Client: This site on a YslB family protein from Lapidilactobacillus sets greasy leucines and a tryptophan among acidic and basic side chains. How does a binder cover the nonpolar surface without stranding the charges around it? I'm starting from an 87-residue minibinder.

Target: MNWQSIQELLKQRPEDFQGYLDRDILLPLLLGEDTADLSYWLGKSLARRLPLAEWDDLVSFFARADWGELSLISQKKSVTELRLQGPTVAKRLAFPATASFSLETGFVAQTREQQLGFLTEASFTVDARHQRVSLRIQTDLKDPVAQPRPEFIQLTTPVADSAPTE

Starting binder: LLAAVLSLYRAVKSALENSPNADSSFVRKVIFLLDEFSDSLQRHDRRLRRRAARGDDDDEAVERLRREFERFAKSFMRFLMRVKALL

Modelled complex:
């Protein structure tokens, strides 16, 4: 943990610090040196509790969670490629040695696994020059999941009896 | 490896639940993490065992799952030791 760099970020962009505090300071303080490895599994856990129905729901969740702007680059039978970018991503990449996107990656992997019904894993690659993260989602069509279909939730349609929240 | 991790998980969780601070938001969140990691590790172990028992010719896929399980189990063990050190 580089506290000098954290102090500089706090001084430079105090309004940006909120998102950085939870993910890049508090979570590593709790989880320790294995934060990246554990975060992937935590992301899968979160997706099991928040079973998003469709692609648009995943994009909406990323926006609501302030994880960044998620976009689809290509979608094939067994491989889907995504891009993650925007101000939140750029801010976190100001500390490339400490920034991890394992939580987002695990969440996406489990979300797609639940939607597709086949074992799905994912990985990420950071493009610091362009302040972007590439996600590669790979589904093993030979490995169906045994778990029952969850009761999916939709985020892209406003809840009929609530005020607009987006 | 699984039995050792689960034994430590149960011991650490019990210590947290009996702690004077068991009602704090922080302790409840730590217990939640322990439960979720334990569940995730056991799900992965069952998947590994099921895939290995099929005897599929995709040995690389089985070995990848085994390496992933071992990495996760070791990371969870270290996290449990970290939590234990606070007690």
């Amino acid at each position: 943990m580089n506290w000098q760099s954290i102090q500089e970020l706090l001084k430079q962009r105090p309004e940006d610090f909120q998102g950085y505090l939870d993910r890049d300071i508090l979570l590593p303080l709790l989880l320790g040196e294995d934060t990246a490895d554990l975060s992937y599994w935590l992301g899968k856990s979160l997706a099991r509790r928040l079973p998003l129905a469709e692609w648009d729901d995943l994009v909406s969740f990323f926006a609501r969670a302030d994880w960044g702007e998620l976009s689809l680059i290509s979608q094939k039978k067994s491989v889907t490629e995504l891009r993650l970018q925007g101000p939140t991503v750029a801010k976190r990449l100001a500390f490339p040695a400490t920034a991890s996107f394992s939580l987002e990656t695990g969440f996406v992997a489990q979300t797609r696994e639940q939607q597709l019904g086949f074992l799905t894993e994912a990985s990420f690659t950071v493009d610091a020059r362009h302040q972007r993260v590439s996600l590669r989602i790979q589904t093993d069509l030979k490995d169906p999941v045994a778990q029952p279909r969850p009761e999916f939730i939709q985020l892209t349609t406003p809840v009929a009896d609530s005020a607009p929240t987006e | 490896l699984l039995a050792a991790v689960l034994s430590l998980y149960r011991a650490v969780k019990s210590a947290l639940e009996n702690s004077p601070n068991a009602d704090s938001s922080f302790v409840r969140k730590v217990i939640f993490l322990l439960d979720e990691f334990s569940d995730s590790l056991q799900r992965h172990d069952r998947r590994l065992r099921r895939r290995a028992a099929r005897g599929d010719d995709d040995d690389e896929a089985v070995e990848r799952l085994r390496r992933e399980f071992e990495r996760f189990a070791k990371s969870f063990m270290r996290f449990l030791m970290r939590v234990k050190a606070l007690l």

Consultant: The binder meets that surface with its second and third helices. All the structures and binding effects here come from computer prediction, with no laboratory measurement behind them. Each mutant is compared with the reference, the best design so far, which is initially your starting sequence.

Client: Is binding preserved, improved or reduced following R71Q and R82M?

Consultant: Reduced, the prediction says. On the third helix, binder R71 forms a salt bridge with target D37, which glutamine only grazes. Binder R82 hydrogen-bonds to the backbone of target L29 and L30, whereas methionine just rests against target L31. Both changes give up polar links, so either could be responsible.

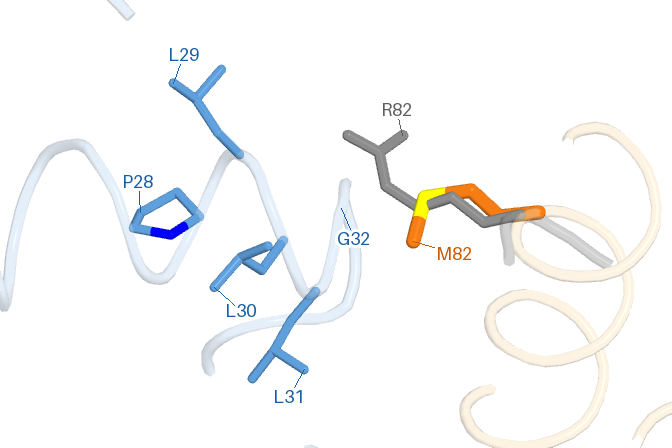
R82M near target L29, L30 and L31, with the old side chain gray, the new one orange and target residues blue. Here and below, any dashes link polar atoms that lie close in one sampled model; the discussion ignores those that don't recur across predictions.

Client: Good or bad for binding: L33Q with R82H?

Consultant: Predicted to be very bad. Binder L33, on the second helix, lies against target L30 and L42, and glutamine keeps only L42. Histidine at 82 makes no lasting contact. I infer that a polar amide suits those leucines poorly and that histidine is too short to reach the backbone.

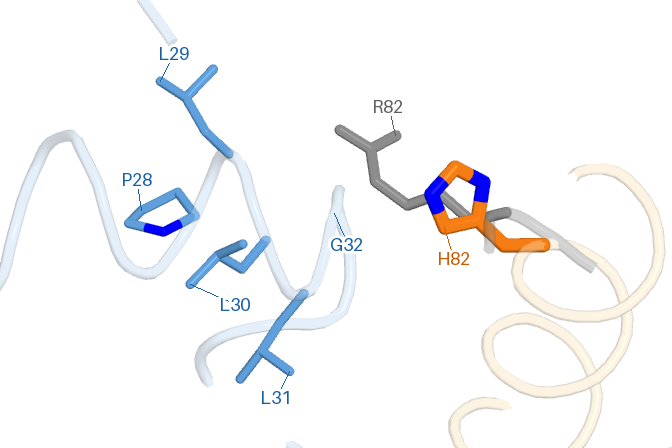
R82H beside target residues P28 through G32.

Client: Do R51I and S75I strengthen or weaken the complex?

Consultant: They weaken it greatly in the model. Binder R51 pairs with D140 and D143 in a target loop, and isoleucine has no charge to offer them. Binder S75 hydrogen-bonds to target D34 and D37; isoleucine still touches both but cannot bond to them. Each change puts hydrocarbon beside acidic groups, a plausible cost.

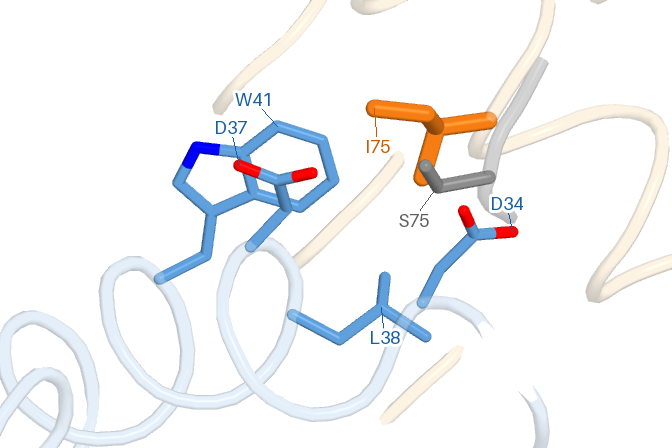
S75I with target D34, D37, L38 and W41.

Client: Is the F32E, L33Y mutant worth synthesizing if my goal is tighter binding?

Consultant: No, it is predicted to bind worse. Binder F32 lies against target R49. Glutamate might seem a natural partner for that arginine, but it finds no stable contact. Tyrosine at 33 keeps target L30 and loses L42. I can't separate the two effects.

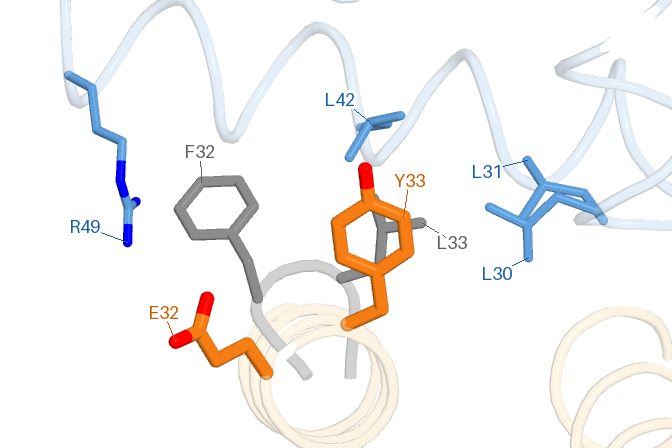
L33Y and F32E with target L30, L31, L42 and R49.

Client: Do E68A and S75A render the binder less effective?

Consultant: No, it is computed to be about equally effective, so the reference stays. Alanine at 68 gives up contact with target W41 but removes a negative charge near target E121. Alanine at 75 loses the hydrogen bonds yet still fits against target D34 and L38. Those bonds may be dispensable, or losses and gains may cancel.

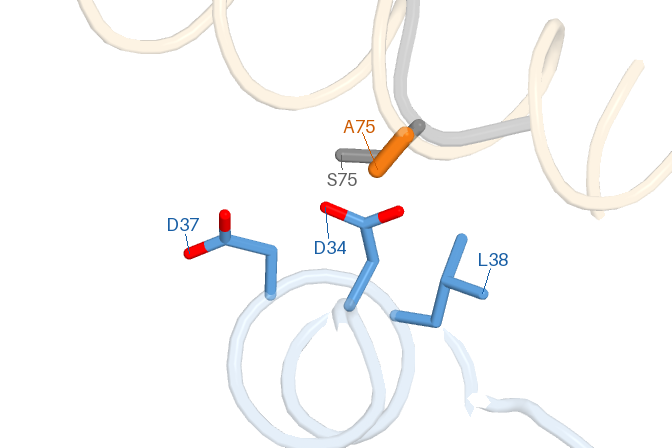
S75A with target D34, D37 and L38.

Client: Are L33M and H44L favourable or unfavourable for binding?

Consultant: Favourable, by prediction, and this mutant becomes the reference. Methionine at 33 keeps target L30 but not L42. Leucine at 44 sits against target W41, as histidine did. A fully nonpolar side chain may suit the tryptophan ring better, though no added contact explains the gain and neither change appears alone.

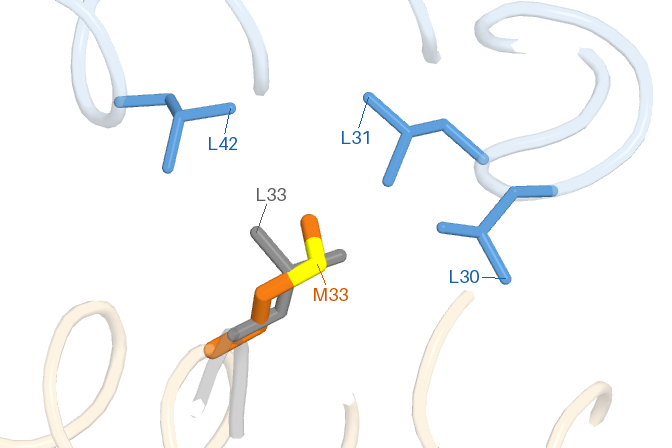
L33M with target L30, L31 and L42.

Client: From that reference, is binding preserved, improved or reduced by R47G and R82E?

Consultant: Sharply reduced in the prediction. Binder R47 leans on target L119; glycine has no side chain to do so and also tends to destabilize helices. Glutamate at 82 cannot donate the hydrogen bond arginine makes to the backbone of target L29, and it only brushes target L31 and G32.

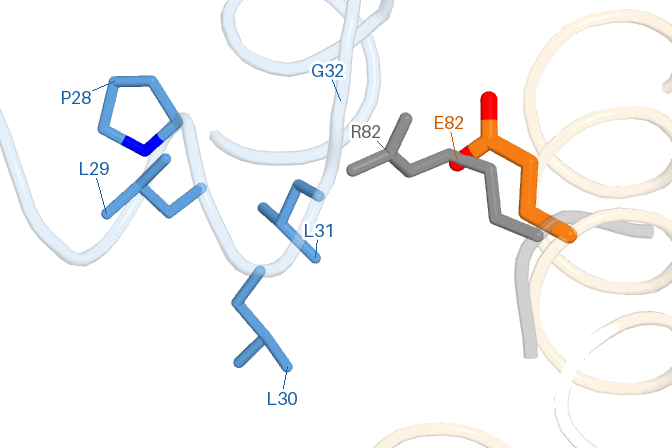
R82E next to the target stretch from P28 to G32.

Client: Are F32M and L44F good or bad for binding?

Consultant: Bad, according to the model. Methionine at 32 hardly reaches target R49, where the phenylalanine ring lies against it. Phenylalanine at 44 still meets target W41, but binder E68 loses its contact with that tryptophan. The larger ring may disturb the fit there, or the loss at 32 may be the cause.

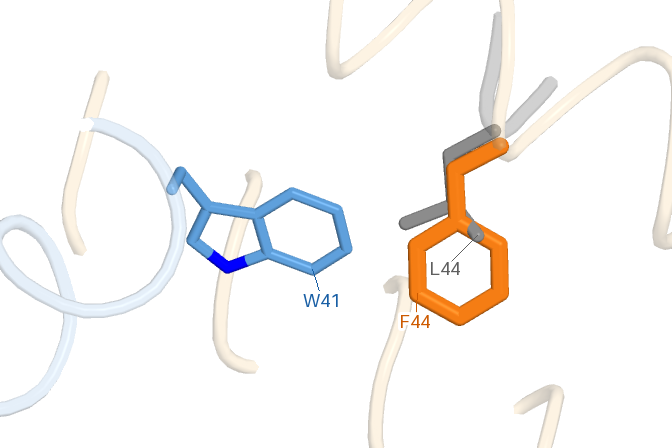
L44F with target W41.

Client: Would E36A and S75Y strengthen or weaken the complex?

Consultant: The prediction is that they weaken it. Binder E36 hydrogen-bonds to target S45 and forms a salt bridge with target R49, and alanine does neither. Tyrosine at 75 touches target D34, D37 and L38 without serine's hydrogen bonds, while binder F72 and R78 lose some packing. That suggests crowding, which would fit alanine being tolerated at 75.

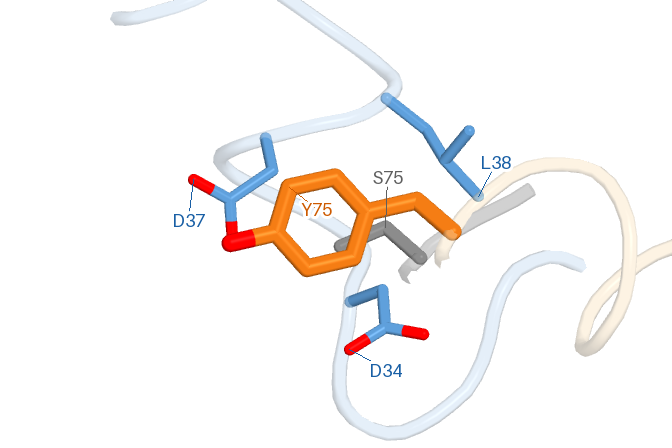
S75Y with target D34, D37 and L38.

Client: For tighter binding, is the F26L, R78Y mutant worth making?

Consultant: No, its modelled binding is worse. In the reference, binder F26 reaches target L30, and the smaller leucine falls short. Binder R78 forms salt bridges with target E33 and D34, while uncharged tyrosine only skims D34. Binder S75 also loses its hydrogen bond to that aspartate.

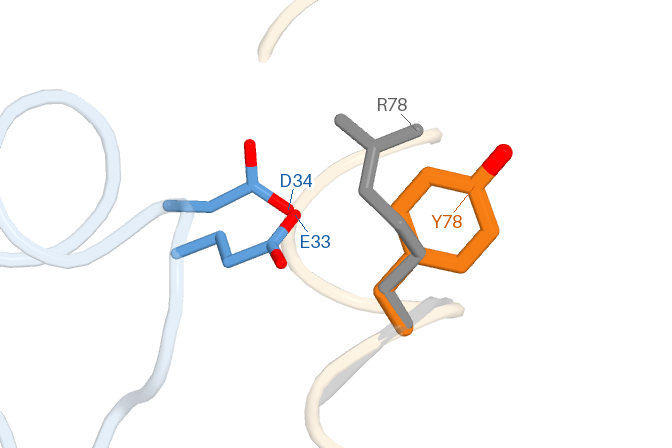
R78Y with target E33 and D34.

Client: Do F37V and S75N make the binder less effective?

Consultant: Yes, it is predicted to be far less effective. Binder F37 nestles among target L38, W41 and L42, and S75 bonds to target D34 and D37. The model cannot place this mutant reliably, so I have no new contacts to compare. Valine may be too short to fill the space, and both new residues are relatively poor helix formers, but that is conjecture.

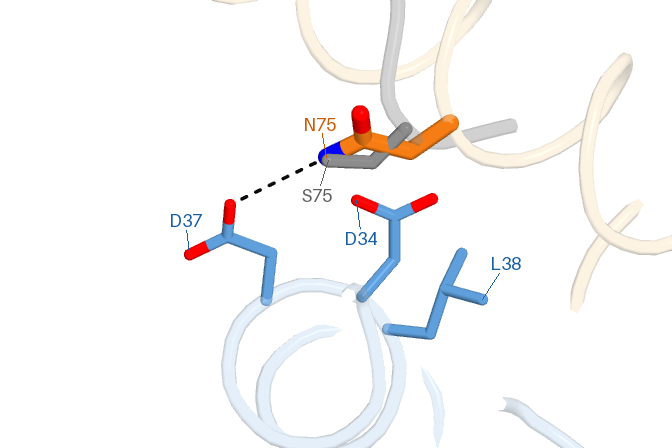
S75N with target D34, D37 and L38.

Client: State whether S40D with R47E is favourable or unfavourable.

Consultant: Unfavourable for predicted binding. Aspartate at 40 turns serine's hydrogen bond with target R48 into a salt bridge and touches target W41, which looks useful. But glutamate at 47 loses target L119, and binder R54 lets go of the backbone of target K142. Reversing the charge at 47, near acidic target residues, may outweigh the new bridge.

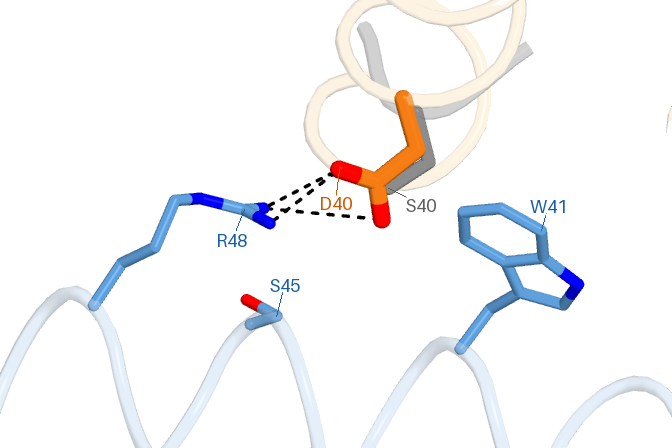
S40D with target W41, S45 and R48.

Client: After F76Y and F79Y, is binding preserved, improved or reduced?

Consultant: Reduced, as computed. Binder position 76 only grazes target L38 with either ring. Binder F79 lies against target L30, L31 and L38; tyrosine loses L30, as does binder M33. The added hydroxyl may be unwelcome among leucines, although the change at 76 could also affect the binder's own packing.

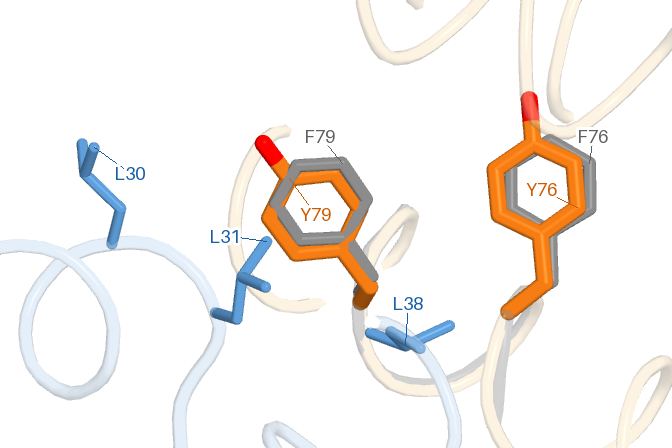
F79Y and F76Y with target L30, L31 and L38.

Client: Good or bad for binding: F37E and F72H?

Consultant: Very bad, the model predicts. Of the target's L38, W41 and L42, glutamate at 37 keeps only L38. Binder F72 spans target L38 and W41, and histidine keeps only W41. The likely trouble is lost packing, together with the cost of pulling charged or polar groups out of water onto a greasy surface.

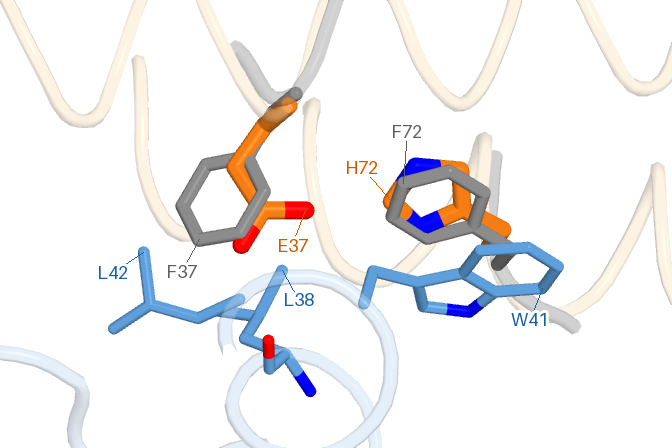
F37E and F72H with target L38, W41 and L42.

Client: Do M33Y and F37L strengthen or weaken the complex?

Consultant: They are predicted to strengthen it, and this mutant is the new reference. Methionine at 33 touches only target L30, while tyrosine reaches L27, L30 and L42. Leucine at 37 gives up target W41 but holds L38 and L42. Tyrosine at 33 also appears in the poorer F32E mutant, where it meets only L30, so context seems to matter. Perhaps the smaller residue at 37 makes room for its ring.

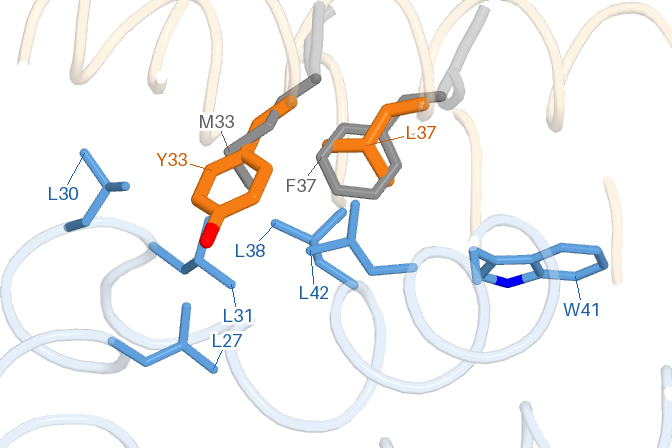
M33Y and F37L with target L27, L30, L31, L38, W41 and L42.

Client: Would adding R47E and F79M be worth a synthesis?

Consultant: No, predicted binding is worse. In this reference, binder R47 pairs with target E113 and rests on L119, and glutamate does neither. Binder R51 and R54 also lose links to target D140 and K142. Methionine at 79 keeps the same leucine partners as phenylalanine, so I suspect the charge reversal, without being able to isolate it.

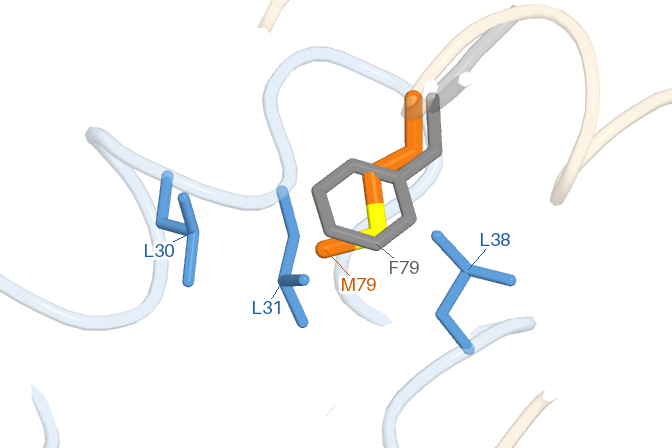
F79M with target L30, L31 and L38.

Client: Do K29M and L86M leave the binder less effective?

Consultant: No, it looks about equally effective in the prediction, and the reference stands. Neither binder K29 nor L86 has a consistent contact with the target, and each methionine merely brushes target L30. They probably lie too near the edge to add much.

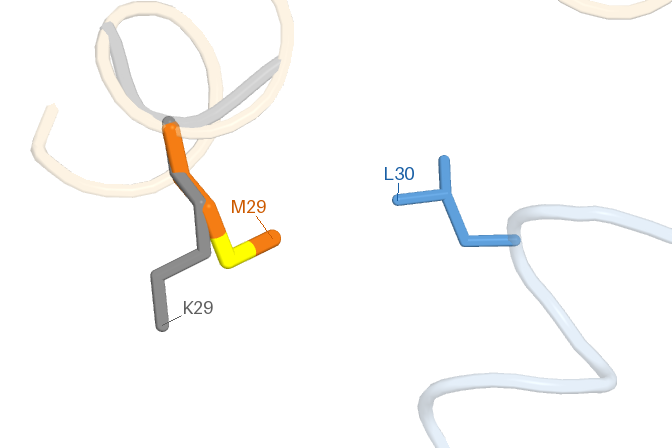
K29M with target L30.

Client: Which design comes out best overall?

Consultant: The one carrying L33Y, F37L and H44L relative to the start. It is predicted to bind far better than the starting design, with a confidently modelled interface.

Final binder: LLAAVLSLYRAVKSALENSPNADSSFVRKVIFYLDELSDSLQRLDRRLRRRAARGDDDDEAVERLRREFERFAKSFMRFLMRVKALL

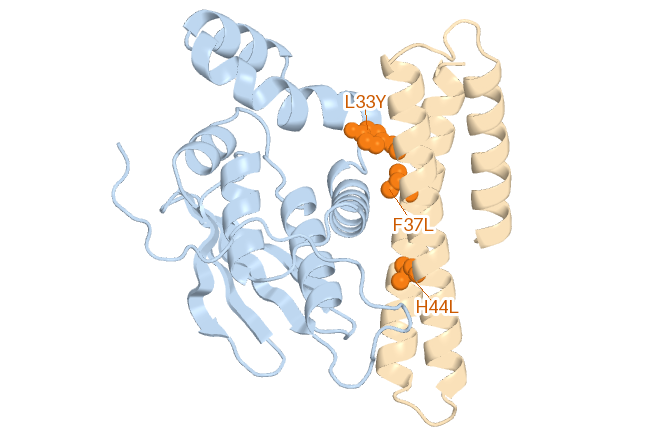
The whole final complex, with the target pale blue, the binder pale orange and side chains that differ from the start as orange spheres.

Client: So what does this target want from a binder?

Consultant: The changes come in pairs, so single-position lessons are inferences. The predictions favor a nonpolar centre: binder Y33 and L37 over the target's leucines, L44 against target W41, and F72 and F79 covering target L38 and its neighbours. Binder position 75 seems to need something small, such as serine or alanine.

Around that centre, they favor binder F32 and E36 against target R49, and arginines at 47, 51, 71 and 78 facing the target's acidic residues. Binder R82 supplies hydrogen bonds to the backbone of target L29 and L30.

They argue against stripping or reversing those arginine charges, putting bulk at 75, shortening 37 to valine, or placing glutamine at 33, glutamate at 37, histidine at 72 or tyrosine at 79.